# Fitting a helical minibinder to pyridoxamine 5'-phosphate oxidase

The target is a pyridoxamine 5'-phosphate oxidase from Streptomyces regalis, possibly a single domain of it. The site is a surface of beta strands edged by loops, with hydrophobic and charged side chains close together.

Target sequence: MVELSRVEALDLLGTVQLGRVAFTDQALPAIRPVNHLVVEGDIIVRTHGGSALLGRALLSEVVAYEADEIDPVTRTGWSVLVTGTATRVADAAELARYQGLLTPWIEAEMGQVVRIRPEIVSGYRLVRKSVSGVPSP

Starting binder, 67 residues with two helices joined by a loop: GDDGDGDDAAAAAARRAALLQAVEIALSSLFERWKRGNDGDDEDVEEMKKMVENQVERVAEYLAKLN

Structure prediction before any mutation:
């Protein structure tokens, strides 16, 4: 397998819209699936259903975000893990832009939008080894 | 519940440990989804486990450096 650069990892993260945020809820581990965008190197996330989930992520200070795309037949693809700080998006113009992009299928209720600024970006491309006797493409 | 003063350092340590735990859970899910397509190549499995461990270690190192 091959390690990705920061730029390659963030580009791949931007090719999918579903990932999972890892955070702490009152000293307990928490993981939630969310939709995201990658905008100028930041990860923009909106909660579904307007829960306090992302408010608790802000209290966590540091969060992690993982997304991947794996072909189960070839076992090739990629995985990206970002670790960084979470802040709430408060600017009204930014909120309107991101909310329109993230959830066009949901009636437009005011959801929390969180920005995750990547501090550590790690990613891997999962490649098929060139091994004799493995004929599948 | 109690005073925040005596528990602030313990609370921060607990949050960081819980974050690492959440990261481990997320990467274990990735590993299991990847492994489902595996017909039993032990070298690939060990390489994937090492990748997961390396990613967890990077998070742990970052958390250890926070002020």
């Amino acid at each position: 397998m091959v390690e990705l650069s920061r730029v390659e990892a963030l580009d791949l993260l931007g090719t999918v819209q579903l990932g999972r945020v890892a955070f702490t809820d009152q000293a307990l581990p928490a993981i939630r699936p969310v939709n995201h965008l990658v905008v100028e190197g930041d990860i923009i996330v909106r909660t579904h259903g307007g829960s306090a989930l992302l408010g608790r992520a802000l209290l966590s200070e540091v969060v992690a975000y993982e997304a991947d795309e794996i072909d189960p037949v070839t076992r090739t693809g990629w995985s990206v893990l970002v670790t960084g700080t979470a802040t709430r998006v408060a600017d009204a113009a930014e909120l309107a832009r991101y909310q329109g992009l993230l959830t066009p299928w949901i009636e437009a209720e005011m959801g929390q939008v969180v920005r995750i600024r990547p501090e550590i970006v790690s990613g891997y491309r999962l490649v098929r080894k060139s091994v004799s006797g493995v004929p599948s493409p | 519940g109690d005073d925040g003063d005596g528990d602030d350092a313990a609370a921060a340590a607990a949050r960081r440990a819980a974050l690492l735990q959440a990261v481990e859970i997320a990467l274990s899910s990735l590993f299991e989804r990847w492994k489902r397509g595996n017909d039993g190549d032990d070298e690939d499995v060990e390489e994937m486990k090492k990748m997961v461990e390396n990613q967890v270690e990077r998070v742990a190192e970052y958390l250890a450096k926070l002020n």

Every structure and binding outcome here is a computer prediction, not a laboratory measurement. Each round applies changes to the parent, the best design so far. Target residues are always labelled as such, and all others belong to the binder.

## Helix 1 and its surroundings

Round 1 makes L19A+E43Y+M51Y. L19 rests on target A22, F23 and V62, E43 grazes target K129, and M51 lies against target M1 and Y124. The modelled interaction gets much weaker. Both tyrosines find partners, but A19 holds only target V62, and the binder shifts, pulling R15 off target T24. Shortening the leucine may remove an anchor.

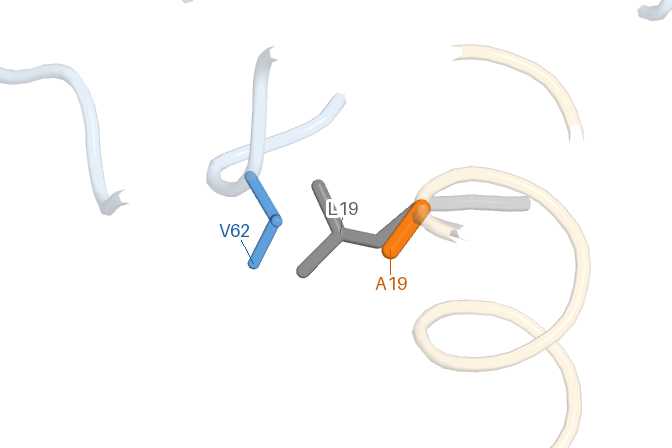
L19A near target V62, with the old binder laid onto the new pose, the old side chain gray, the new one orange and target residues blue. Each close-up shows one of several predicted models, with close polar atoms joined by dashes; some don't hold up in repeat predictions, and the text doesn't count them.

Round 2, L19Y+I25W, enlarges that same leucine and an isoleucine that sits on target I31. The calculation strongly disfavors the pair. Y19 hydrogen-bonds to the backbone of target V63 and A64, and W25 reaches target P29, while R15 loses its hydrogen bond to target T24. The rings may fit poorly despite their added contacts.

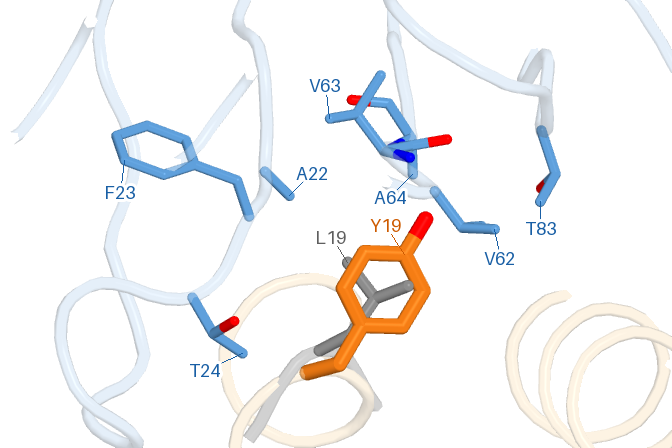
L19Y among target F23, T24, V62, V63 and A64.

In round 3, A22V+L30T alters an alanine nestled against target A22 and P29, and a leucine covering target D68, I70 and S79. This is heavily disfavored, and the model cannot place the binder reliably. Valine may crowd a tight spot, or threonine may cover too little.

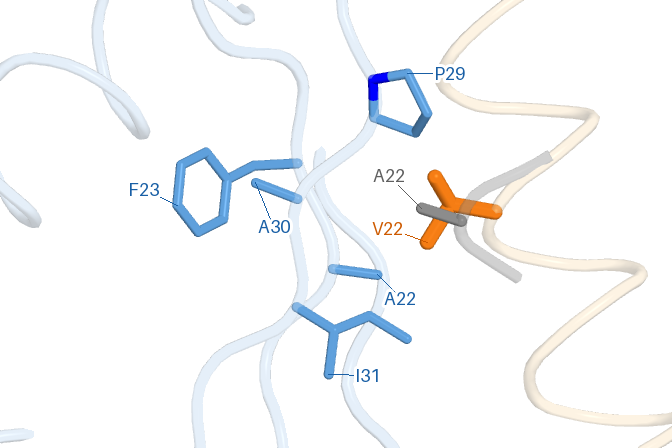
A22V beside target A22, P29 and I31.

Round 4 tries A14I+V23Y. A14 only brushes target A27, as V23 does target A22, A64 and L81. Predicted binding falls sharply, with no dependable pose to inspect. Light contact need not mean there is room for a larger side chain.

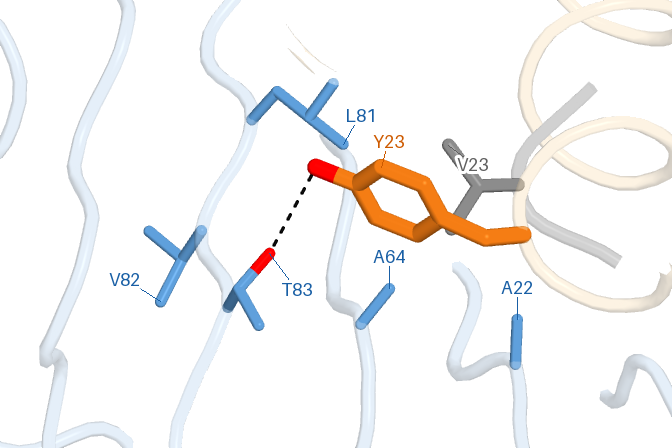
V23Y with target A22, A64 and L81.

Round 5 revisits both positions with A14G+V23I+D39N, adding a loop aspartate that skims target R75. The modelled interaction is far weaker. I23 settles on target A64 and L81, but W34 loses its hydrogen bond to the backbone of target R75. Glycine may also destabilize the helix.

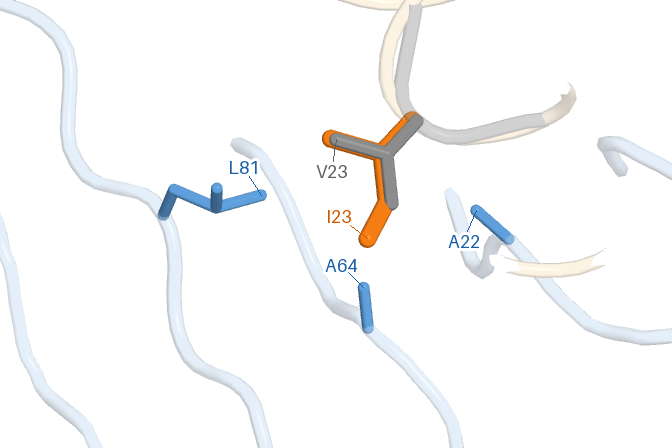
V23I facing target A22, A64 and L81.

Round 6 combines A14V+A22I+E47P. The alanines lie by target A27 and P29 respectively, while E47 contacts target M1 and forms a salt bridge with target K129. The calculation comes out strongly against it and gives no trustworthy pose. Crowding at 22 and a proline disrupting helix 2 are both plausible causes.

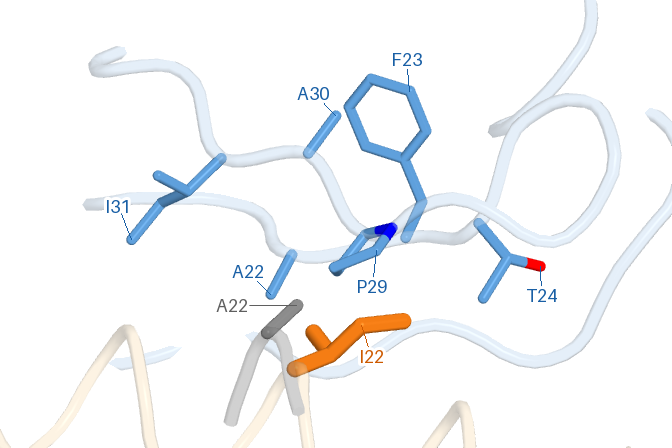
A22I near target A22, P29 and I31.

## The connecting loop and both helices

Round 7 brings I25V+N38R, at residues touching target I31 and R75 respectively. Predicted binding is about unchanged, so the parent stays. V25 still reaches target I31, and R38 and K35 gain backbone hydrogen bonds to target R75. Repulsion between the neighboring arginines may cancel any benefit.

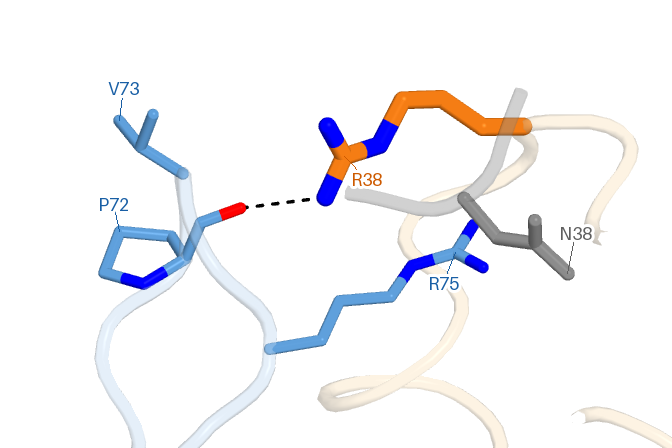
N38R next to target P72, V73 and R75.

Round 8 is V23A+I25L+D39P. Of the old residues, only I25 has a firm contact, with target I31. The modelled interaction weakens. The binder moves, L25 lands on target T24 and A27, and R15 and A18 lose their respective holds on those residues. Since valine preserved the original contact, branching close to the backbone may suit position 25.

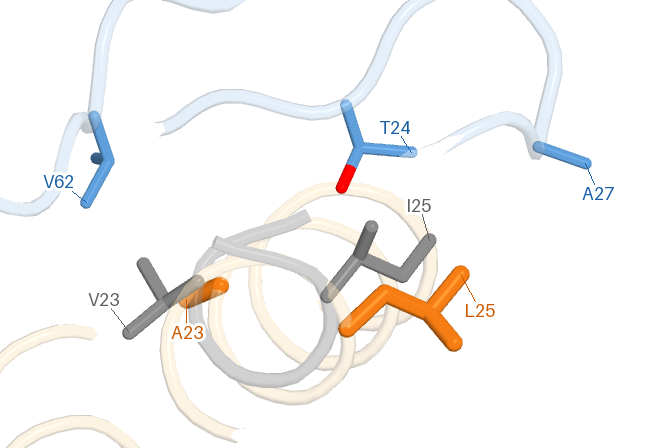
I25L and V23A with target T24, A27 and V62, the old binder laid onto the new pose.

Round 9, R33I+V59F, replaces an arginine that pairs with target D68 near the like-charged target R20, and a valine just reaching target L81 and T83. It is strongly disfavored, leaving the binder's placement uncertain. The missing salt bridge or the bulky ring could be responsible.

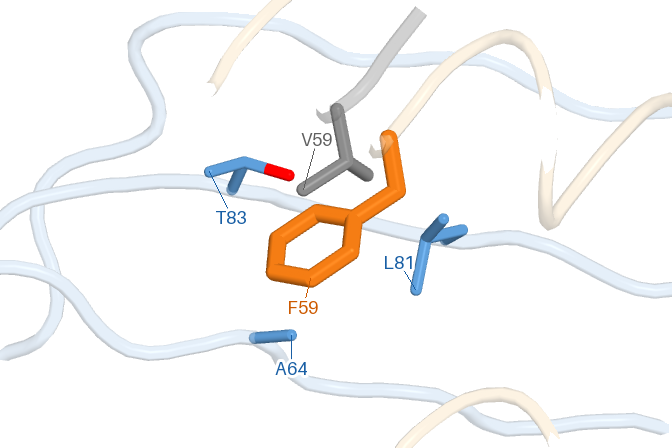
V59F by target A64, L81 and T83.

In round 10, L30H+G37T+D44E changes the leucine over target D68, I70 and S79, a glycine brushing target P72 and R75, and an aspartate paired with target R75 and K129. The computed interaction drops steeply. H30 hydrogen-bonds to target D68 and Y124, but R33 loses its salt bridge and E44 scarcely meets target R75. Histidine may compete with R33, although every substitution tried at 30 also sacrifices hydrophobic surface.

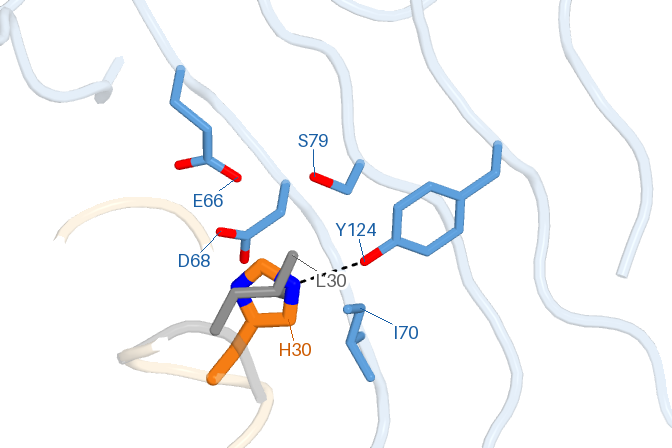
L30H amid target D68, I70, S79 and Y124.

Round 11 introduces R15T+V59L. R15 leans on target T24 with a backbone hydrogen bond, and V59 lightly meets target L81 and T83. Modelled binding is much weaker. T15 still touches target T24 and L59 engages target T83, but positions 15 and 19 lose their hydrogen bonds to target T24, as does W34 to target R75. Helix 1 may be loosened at both ends.

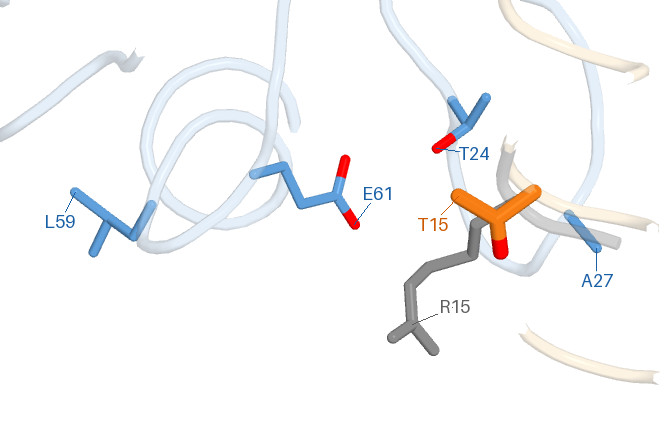
R15T near target T24, A27 and E61.

Round 12 applies V23P+A26G+L30E along helix 1, where V23 skims target A64, A26 grazes target R20 and I31, and L30 covers target D68. The calculation disfavors this by a wide margin and settles on no reliable pose. Proline and glycine probably undermine the helix, and glutamate would face a negative charge.

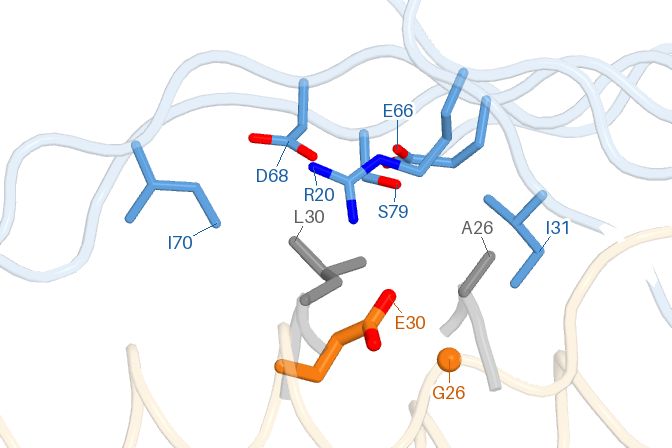
L30E and A26G with target R20, I31, E66 and D68, the variant laid onto the earlier design's pose.

Round 13 turns to helix 2 with M51I+V59T+L63Y. M51 contacts target M1 and Y124, V59 brushes target T83, and L63 rests on target V62. The predicted interaction gets far weaker. Without a credible pose, contacts cannot explain why, though isoleucine is a less flexible filler than methionine.

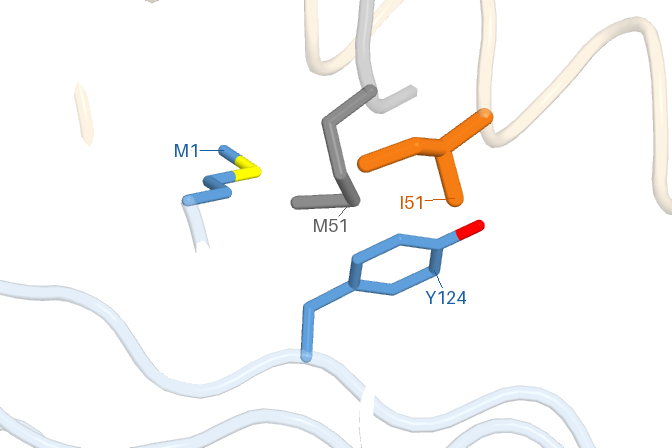
M51I beside target M1 and Y124.

Round 14, L27Y+N38Q, changes a leucine at the edge of target E66 and L81, and the asparagine against target R75. The calculation rates it level with the parent, which is retained. Y27 sits more fully on its neighbors and Q38 gains a backbone hydrogen bond to target R75. R15 and L19 lose theirs to target T24, perhaps offsetting the gains.

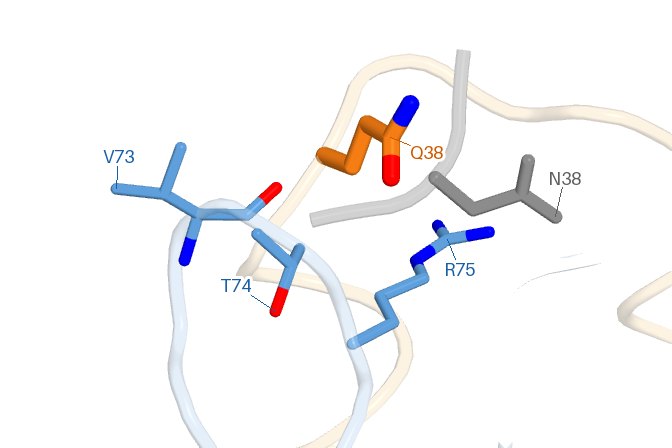
N38Q alongside target V73, T74 and R75.

## The middle of the strand surface

Round 15 makes D44E+Q55R. D44 forms salt bridges with target R75 and K129, while Q55 lies on target L81 and Y124 and hydrogen-bonds to target S122. The modelled interaction gets stronger, and this design becomes the parent.

R55 keeps the old packing and hydrogen-bonds to both the side chains and backbones of target S79 and S122. E44 pairs with target R75 and R128. Arginine plausibly suits this patch because its long stem can cross hydrophobic residues while its tip donates hydrogen bonds, but neither change is tested alone.

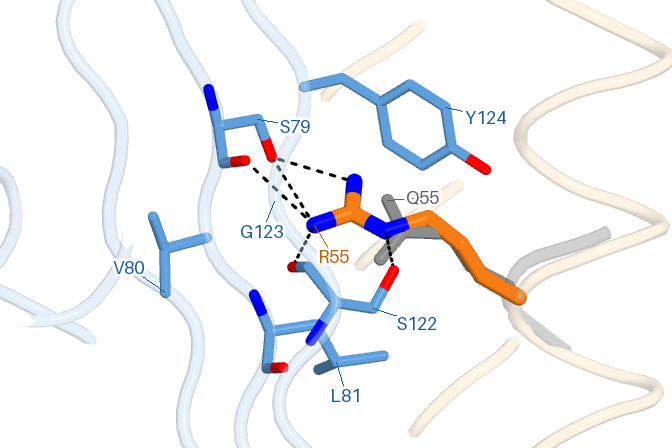
Q55R among target S79, L81, S122 and Y124.

Round 16 adds A26I+G40A+E57Q. In the new parent, A26 hardly reaches target I31, G40 skims target R75, and E57 has no lasting contact. The calculation favors the combination, and all three changes carry forward.

I26 spans target R20, I31 and E66, A40 rests on target R75, and Q57 stays clear of the interface. A22 also gains target I31 and D41 pairs with target K129, although L19 loses its hydrogen bond to target T24. Isoleucine probably fills space that alanine left empty, using the carbon stems of charged neighbors as packing surface. The loop may contribute too.

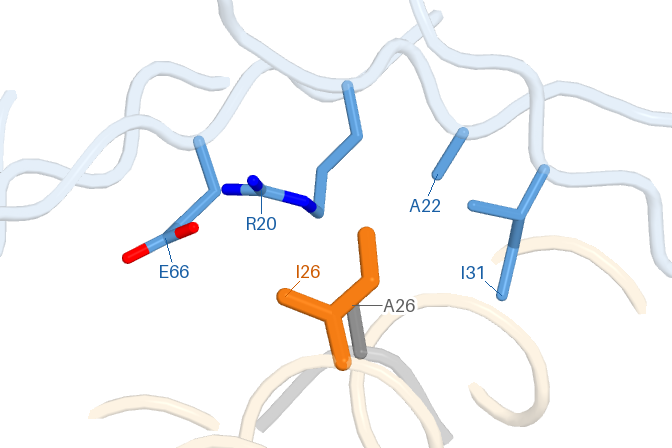
A26I with target R20, I31 and E66.

## The flanks of the interface

Round 17 tests F31L+M48F. F31 makes no persistent contact, and M48 lies against target M1 and L126. Modelled binding holds about steady, and the parent is kept. L31 remains off the target while F48 meets the methionine's partners, suggesting that either hydrophobic shape serves at 48.

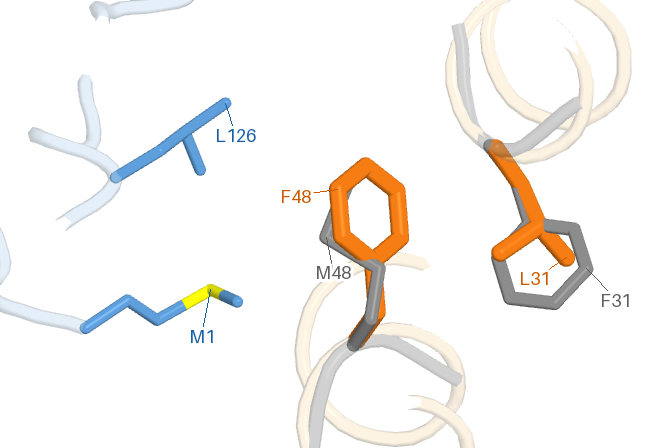
M48F and F31L, shown with target M1 and L126.

Round 18 is A18Y+A22S+N67L. A18 touches target A27, L28 and P29, A22 touches target A22, P29 and I31, and N67 has no steady partner. The result is strongly disfavored by the calculation. Y18 and S22 hydrogen-bond to the backbone of target A27 and A30 respectively, S22 gives up target P29, and L67 stays unengaged. These contacts do not readily explain so large a drop, though a snug nonpolar site may accommodate serine poorly.

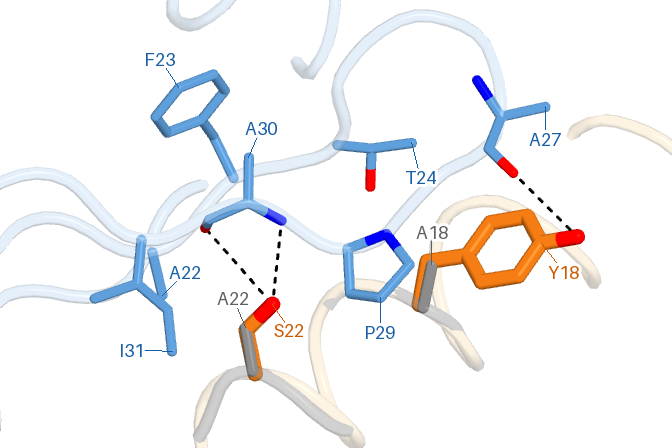
A18Y and A22S near target A27, P29, A30 and I31.

Round 19 tries L19Q+E47S. L19 covers target A22, F23, V62 and V63, and E47 holds target M1 through packing and a hydrogen bond. Predicted binding weakens. Q19 trades its packing for a hydrogen bond to the backbone of target V62, S47 nearly lets go of target M1, and R15, A18 and A22 lose contacts. Together with the alanine and tyrosine variants, this suggests that leucine's size and nonpolar character both matter.

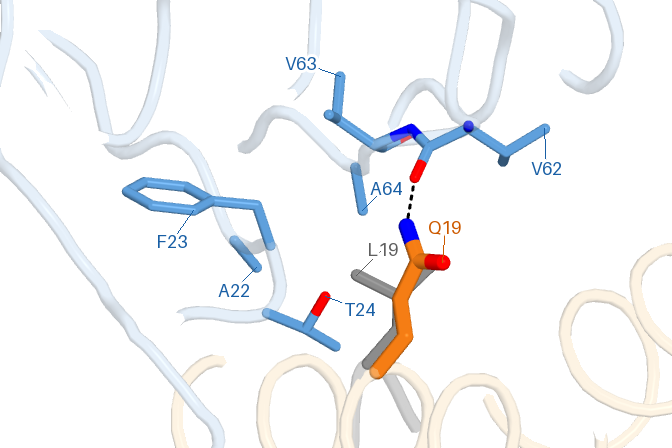
L19Q beside target A22, F23, V62 and V63.

## The whole interface

The best design overall comes from round 16 and carries A26I+G40A+D44E+Q55R+E57Q relative to the start.

Final sequence: GDDGDGDDAAAAAARRAALLQAVEIILSSLFERWKRGNDADDEEVEEMKKMVENRVQRVAEYLAKLN

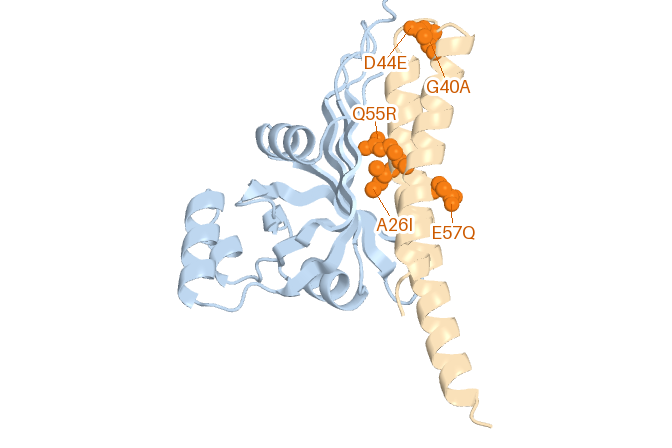
The final complex, with the target pale blue, the binder pale orange and side chains that differ from the start as orange spheres.

Because changes always come in groups, preferences at single positions are inferences. Along helix 1, the predictions favor a closely fitted nonpolar face: small alanines at 18 and 22 by target P29, leucine at 19, isoleucine or valine at 25, isoleucine at 26 over target I31, and leucine at 30 over target I70. R15 at target T24, R33 at target D68 and W34 at target R75 border that face.

On helix 2, they favor arginine at 55 reaching target S79 and S122, methionine or phenylalanine at 48, and methionine at 51, with Y62 and L63 packing further along. Acidic residues at 41, 43 and 44 complement the positive patch around target R75 and K129.

The predictions disfavor designs that enlarge A22, put polar residues at 19 or 30, replace the lightly touching valines at 23 and 59, or introduce proline or glycine into a helix. They favor new hydrogen bonds where the existing hydrophobic fit is preserved.